The target is a DSBA-like thioredoxin domain-containing protein from Flavobacteriaceae.

Target sequence: MKKHKVTYYYDALCGWCYGFSPVIEKIYHKYKDMIDFEVVSGGLFLGDRVGAINDIAPYIKAGAYKTVEERTGTKFGEKFINESLEHNTMVLNSLPPAIALCVVKENYPEKEMAFAAMLHKAIYVDGVNPDDIANFSNYAQKLDINLDDFNTKIRDPKYVKIAKEEFATVASDGVRGYPATLLKNGEDRILLSNGYVDFEVLDHKLNQLI

Starting binder: GIVILLHIRTKSQIKFEKADDEVYDLLKSYGLYPPVQINLVETTEYYEVIVYGQVSEEVLKKILEIKEKYQD

Folding the sequences together gives this model.
């Protein structure tokens, strides 16, 4: 166990987390030999917030995705824009991608950060419907995760329980928005970033504290 | 309700934190958080609070008062 740990609070369906993914991935690759990293799913679209993208989150089509592009430089894919948004065919449901990430975190921990980013690409580039967990199997396979093992494990009810425990952890940690990063050193906890943060800003903060 | 996409931008970390807290408290007091979203941005040059959602005219007026108070 390394002395310091960074916990990244995110959701696969958070557009600002998609825009932040290049920043946190670059931080991860720079610091992974010195500090531990964990990705925790917050559960942005659960319960009565599950539904068709334009019914639940009409602000996305209205312009919020373009704000993410402008502020971060990250681009949403044409399949997402021209199919999912245009035809309202994507069902926002944070539970299936959170379960899929929990499978990867437990069984393929070295791939955790990459898979968290891959879920964004499935959703926001390729327009994959996140409501069906089986849709993520090919994305796991792109990271050299055994397809039969992944398909078996995403059906294990253990991971539903683990994902719901993650949702509760975010709430108890006082995180009220995504993305967010927390630096831990024993009992000490420091909020490193709250929202989207440029790489230079986050890198400077982290370097000063470790 | 009115669909909003509002931005509060400042170079002051203190104003940014206060704007975030005041918008959050306002939305919570109306039972609007969720579904109204607060997204935060920090760059090398500025801080920004971004508010997306659907609100009443009364709430919009109050958010605009917060924006006037804290925007550079």

All structures and outcomes here are computed, so each shift in binding is a prediction rather than a measurement.

The first step changes the binder by H7->P/Y46->F, and predicted binding is improved. H7, on the first strand, only grazes the target's T67 and R71, and proline keeps just the faint R71 contact. Loop residue Y46 also brushes R71, while phenylalanine has no lasting partner. These marginal contacts don't explain the gain, and neither change can take the credit alone. Both enter the working design, the best version so far and the basis for each new step.

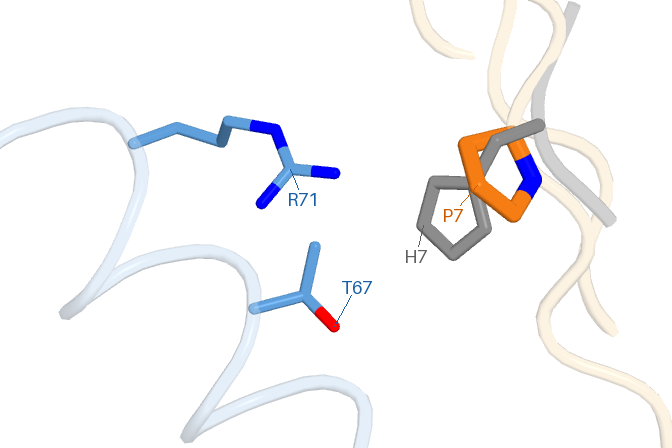
H7->P beside target T67 and R71, with the old side chain gray, the new one orange and target residues blue. Throughout, dashed lines are the polar contacts of just the one model drawn; the text goes by what most predictions agree on, which may be fewer bonds.

With E48->R/Y52->L, predicted binding is sharply reduced. Both positions lie on the binder's third strand, where E48 forms a salt bridge with target R71, and Y52 hydrogen-bonds to target W16 while resting against W16, Y59 and A64. The variant cannot be placed reliably on the target, so its contacts are unknown. Charge repulsion is a plausible cause, but this pair cannot separate it from the loss of the tyrosine.

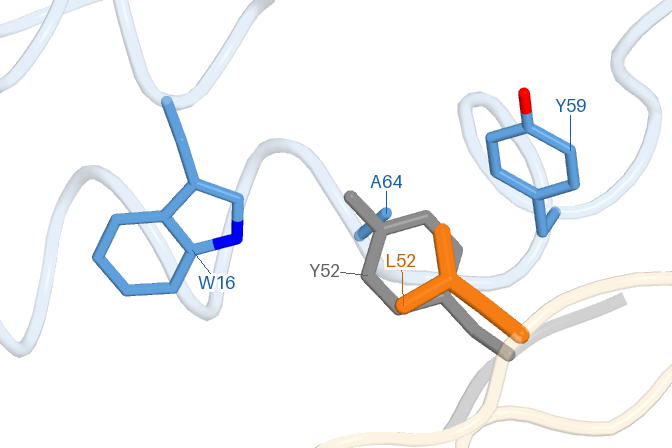
Y52->L with target W16, Y59 and A64.

T43->Y greatly reduces predicted binding. The loop threonine sits against target D198. Tyrosine keeps that contact, leans on target R71 and hydrogen-bonds to its backbone, while binder Y33 gains packing against target R176. Extra contacts need not mean a better fit, and the ring may be too bulky for this spot.

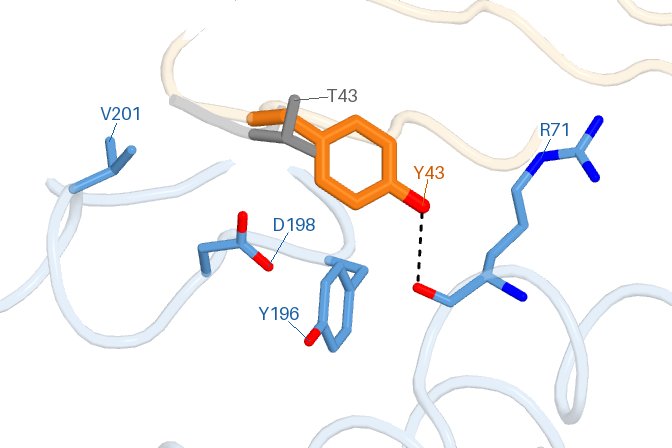
T43->Y among target R71, Y196, D198 and V201.

Next, P7->D/R9->K leaves predicted binding essentially unchanged. On the first strand, the aspartate forms a salt bridge with target R71, and the lysine no longer holds a positive charge near it as R9 did. Both look favorable, but binder L5 loses its contact with target A64, which may offset them. Neither change is kept.

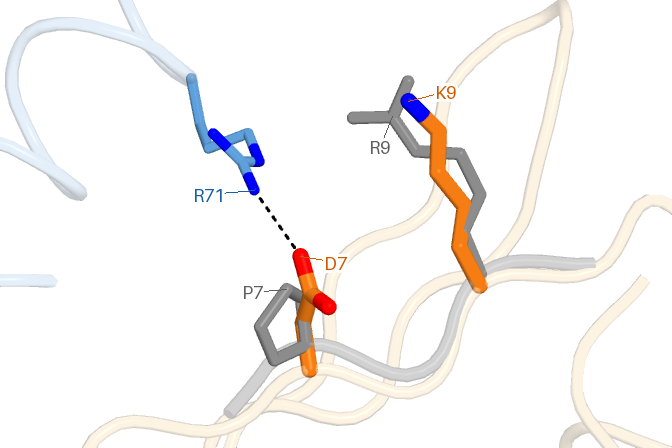
P7->D/R9->K next to target R71.

Predicted binding stays about level with L5->I/E42->Y. Isoleucine on the first strand adds target A62 to the G63 and A64 that leucine covers. On the second strand, tyrosine preserves the backbone hydrogen bonds to target Y196 and D198, which need no particular side chain, and touches V197 but no longer V201. Elsewhere, the binder gains packing at target P58 and R176, but its D21 loses a salt bridge to R176. The trade appears even, and the working design stands.

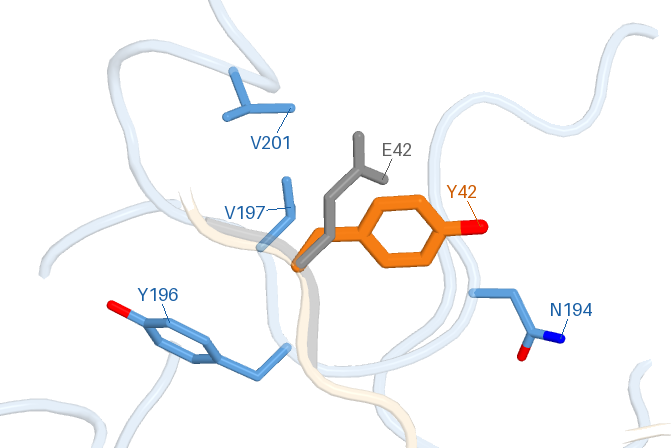
E42->Y with target N194, Y196, V197 and V201.

After Y24->Q/P34->R, predicted binding is reduced. Y24, on the binder's first helix, lies against target R176, whereas glutamine hardly reaches it, and the salt bridge from binder D21 disappears too. Loop position 34 only skims target R49 with either residue. An aromatic ring is a good partner for arginine, so its removal is a likely cause, though a new positive charge near R49 could contribute.

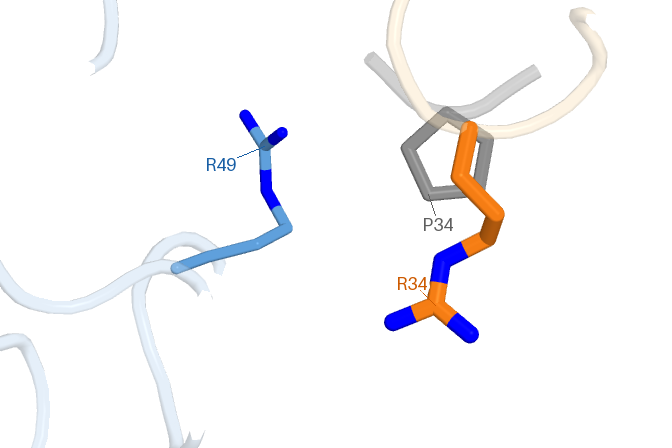
P34->R beside target R49.

P35->Q makes no real difference to predicted binding and is set aside. Proline and glutamine alike make only glancing contact with target R49 and Y59, suggesting that this loop position contributes little.

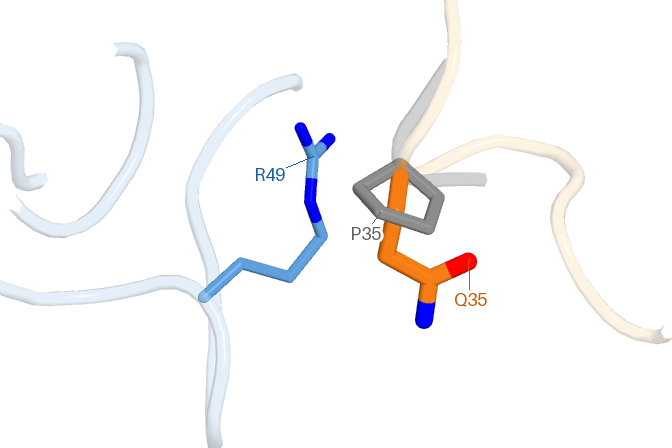
P35->Q near target R49.

The step P35->W/L40->H also leaves predicted binding where it was. Tryptophan reaches far enough to rest on target D48 and R49. Histidine, on the second strand, retains leucine's contact with target N194 and its backbone hydrogen bond to Y196. Meanwhile, binder Q37 loses a hydrogen bond to target Y59, perhaps cancelling any benefit from the larger ring. The pair is not carried forward.

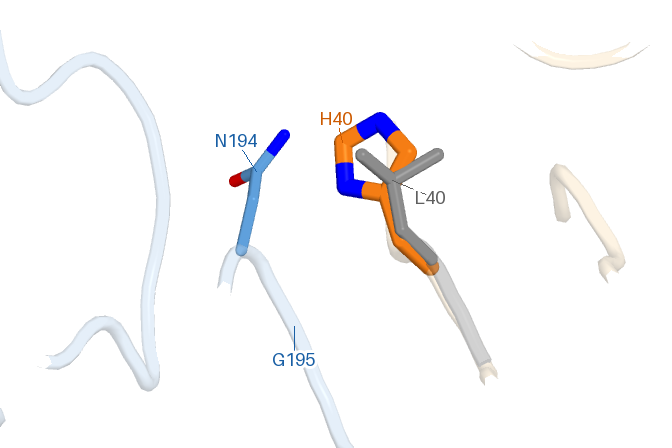
L40->H with target N194 and G195.

With D20->N, predicted binding is about the same. The helix aspartate forms a salt bridge with target R176, while neutral asparagine merely brushes R176 and N194. That bridge seems dispensable, possibly because binder D21 pairs with the same arginine. The working design keeps D20.

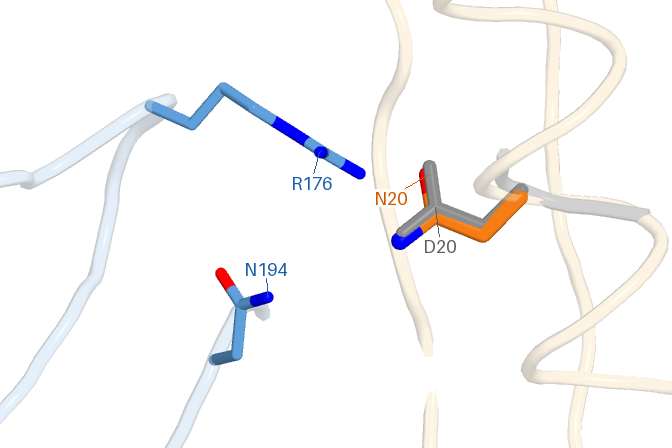
D20->N beside target R176 and N194.

Y33->L has little effect on predicted binding. The loop tyrosine hydrogen-bonds to the backbone of target R176, and leucine, with no polar group in its side chain, finds no stable contact. This bond apparently adds little by itself, though there is no gain from dropping it, and Y33 stays.

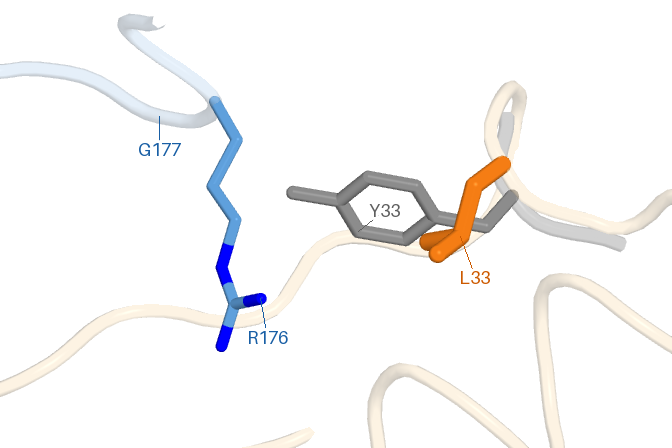
Y33->L near target R176 and G177.

L40->V reduces predicted binding. Valine keeps the backbone hydrogen bond to target Y196 and the contact with N194, and even adds G195, so the contacts offer no clear explanation. Since histidine is tolerated here alongside P35->W, the position may prefer a side chain that reaches farther and does not branch right next to the backbone.

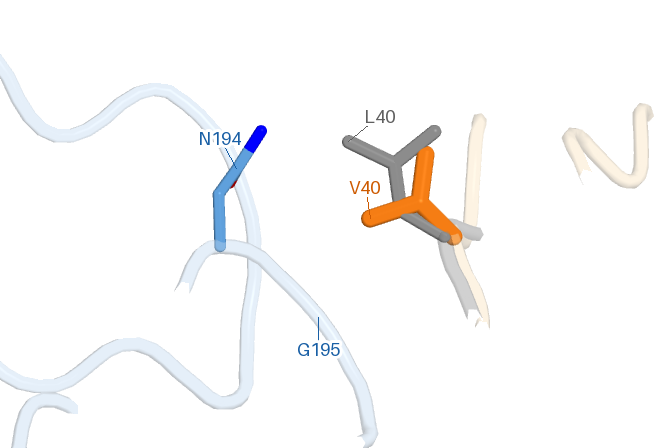
L40->V with target N194 and G195.

For Q37->P/N39->H, predicted binding is roughly unchanged. These second-strand residues hydrogen-bond to target Y59 and W16, respectively. Their replacements still lie against the same rings but lose the bonds, and packing also lapses between binder L5 and target A64, and between binder Y52 and target W16. Covering these aromatic residues may matter more than bonding to them. The pair is left out.

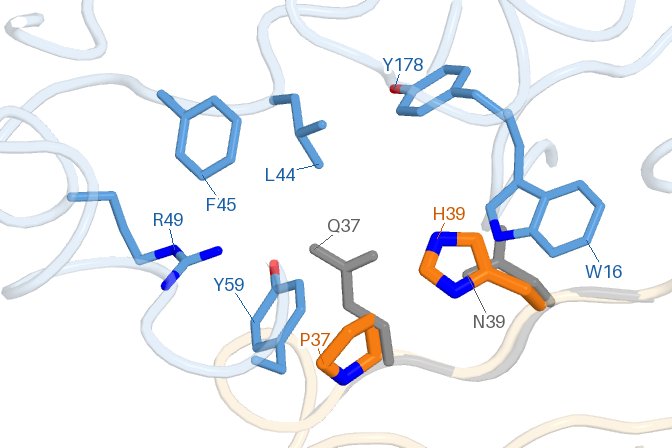
Q37->P/N39->H among target W16, L44, F45, R49, Y59 and Y178.

When E48->R is made alone, predicted binding is strongly reduced. The salt bridge to target R71 gives way to two positive side chains pressed together, and binder R9 is no longer close to R71. Repulsion is the natural reading. This change could be enough to explain the earlier E48->R/Y52->L result, which therefore says little about the leucine.

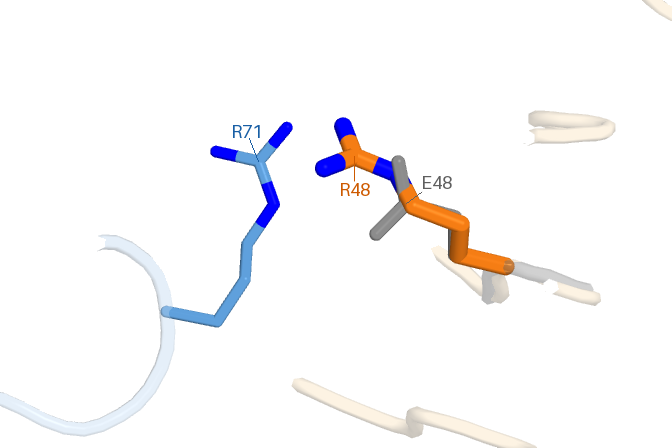
E48->R facing target R71.

E48->Q reduces predicted binding too, though less severely. Glutamine is about the size of glutamate but uncharged, and it holds no consistent contact with the target. New packing by binder V41 and T43 on target R71, and by binder V3 on target P58, does not compensate. Negative ahead of neutral, and neutral ahead of positive, points to charge as the important property here.

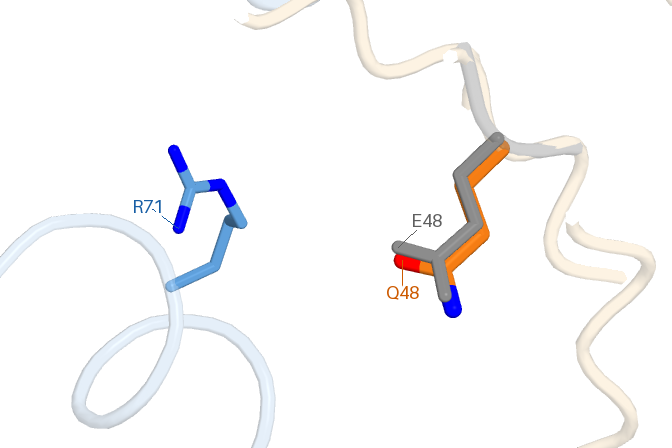
E48->Q facing target R71.

With D20->E/Y52->F, predicted binding is reduced. Glutamate keeps the salt bridge to target R176 and adds a hydrogen bond to N194. Phenylalanine still rests against target W16, Y59 and A64, but lacks the hydroxyl that bonds to W16. A large ring without that bond may fit poorly, or the longer acid may carry a cost, and this step cannot tell which.

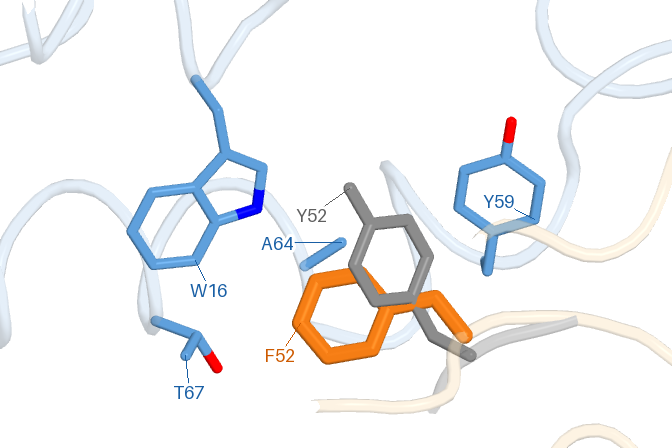
Y52->F with target W16, Y59, A64 and T67.

V3->L improves predicted binding. Valine on the first strand touches target Y59, and the longer leucine spans both P58 and Y59. Covering more of this nonpolar patch probably accounts for the gain, even though binder Y52 stops packing against target W16. L3 joins the working design.

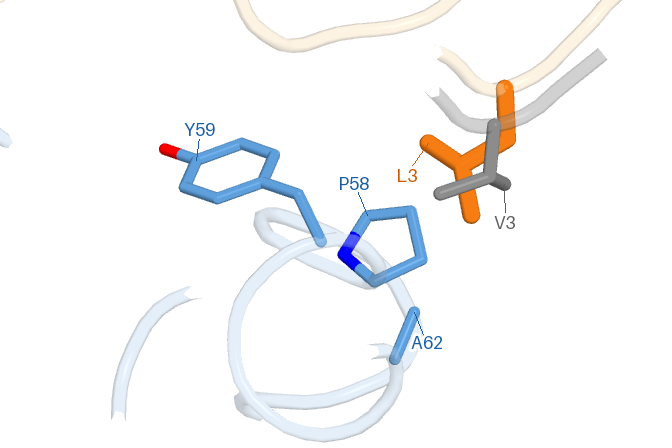
V3->L beside target P58, Y59 and A62.

Predicted binding is improved by Y52->S. Serine gives up the hydrogen bond to target W16 and the contact with A64, keeping only Y59, so that bond is evidently not essential. The contacts alone don't explain the gain. A small residue may ease crowding now that binder L3 also lies on Y59, but serine is not tested without L3. The working design takes on S52.

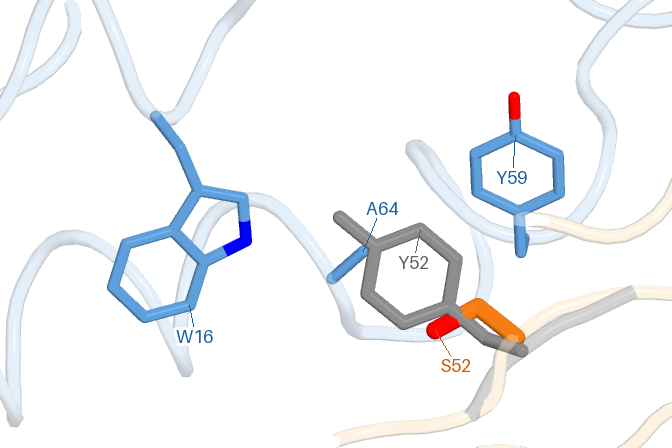
Y52->S with target W16, Y59 and A64.

P35->A leaves predicted binding effectively unchanged and is not adopted. Like proline, alanine scarcely meets target R49 and Y59. Binder L3 picks up a contact with target A62, to no evident benefit.

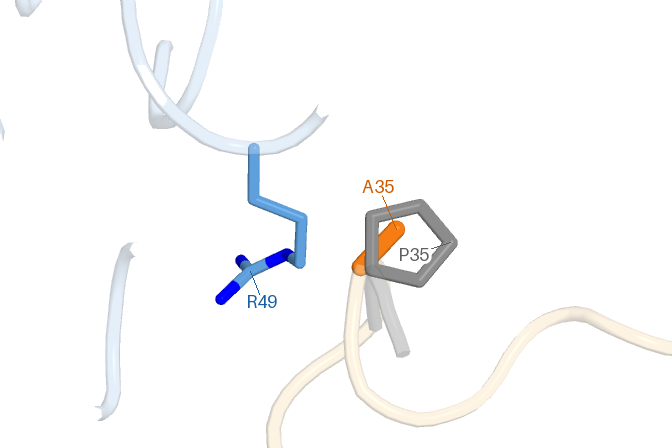
P35->A near target R49.

The best design overall carries V3->L/H7->P/Y46->F/Y52->S. Its predicted binding is greatly improved over the start, and its interface is modelled with confidence.

Final binder: GILILLPIRTKSQIKFEKADDEVYDLLKSYGLYPPVQINLVETTEFYEVIVSGQVSEEVLKKILEIKEKYQD

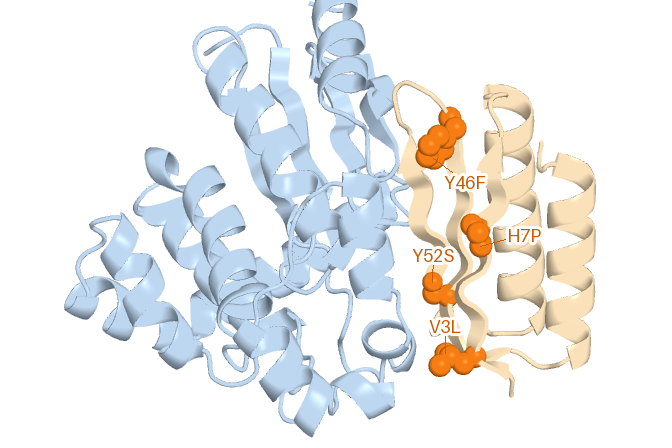
The final complex, with the target pale blue, the binder pale orange and side chains that differ from the start as orange spheres.

Against this target, the predictions favor a binder whose second strand pairs with the target backbone at Y196 and D198, through binder positions 40 and 42. Leucine suits position 40, and histidine there and tyrosine at 42 are each tolerated in combination with another change. The clearest side-chain preference is for an acid at binder position 48, opposite target R71.

Around the target's nonpolar surface, the favored binder has leucine at 3 covering target P58 and Y59, together with a small serine at 52. Binder L5 lies on target G63 and A64, while binder N39, V41 and I50 cover target W16, although 41 and 50 are never varied. Target R176 is met by the binder's aromatic Y24 and acidic D20 and D21. Y24 looks worth keeping, while the D20 salt bridge and the Y33 hydrogen bond can each be spared. Binder P7 and F46 are supported only as a pair, and position 35 accepts varied side chains.

The predictions argue against a neutral or positive residue at binder position 48, a bulky ring at 43 and valine at 40, as well as the combinations Y24->Q/P34->R and D20->E/Y52->F.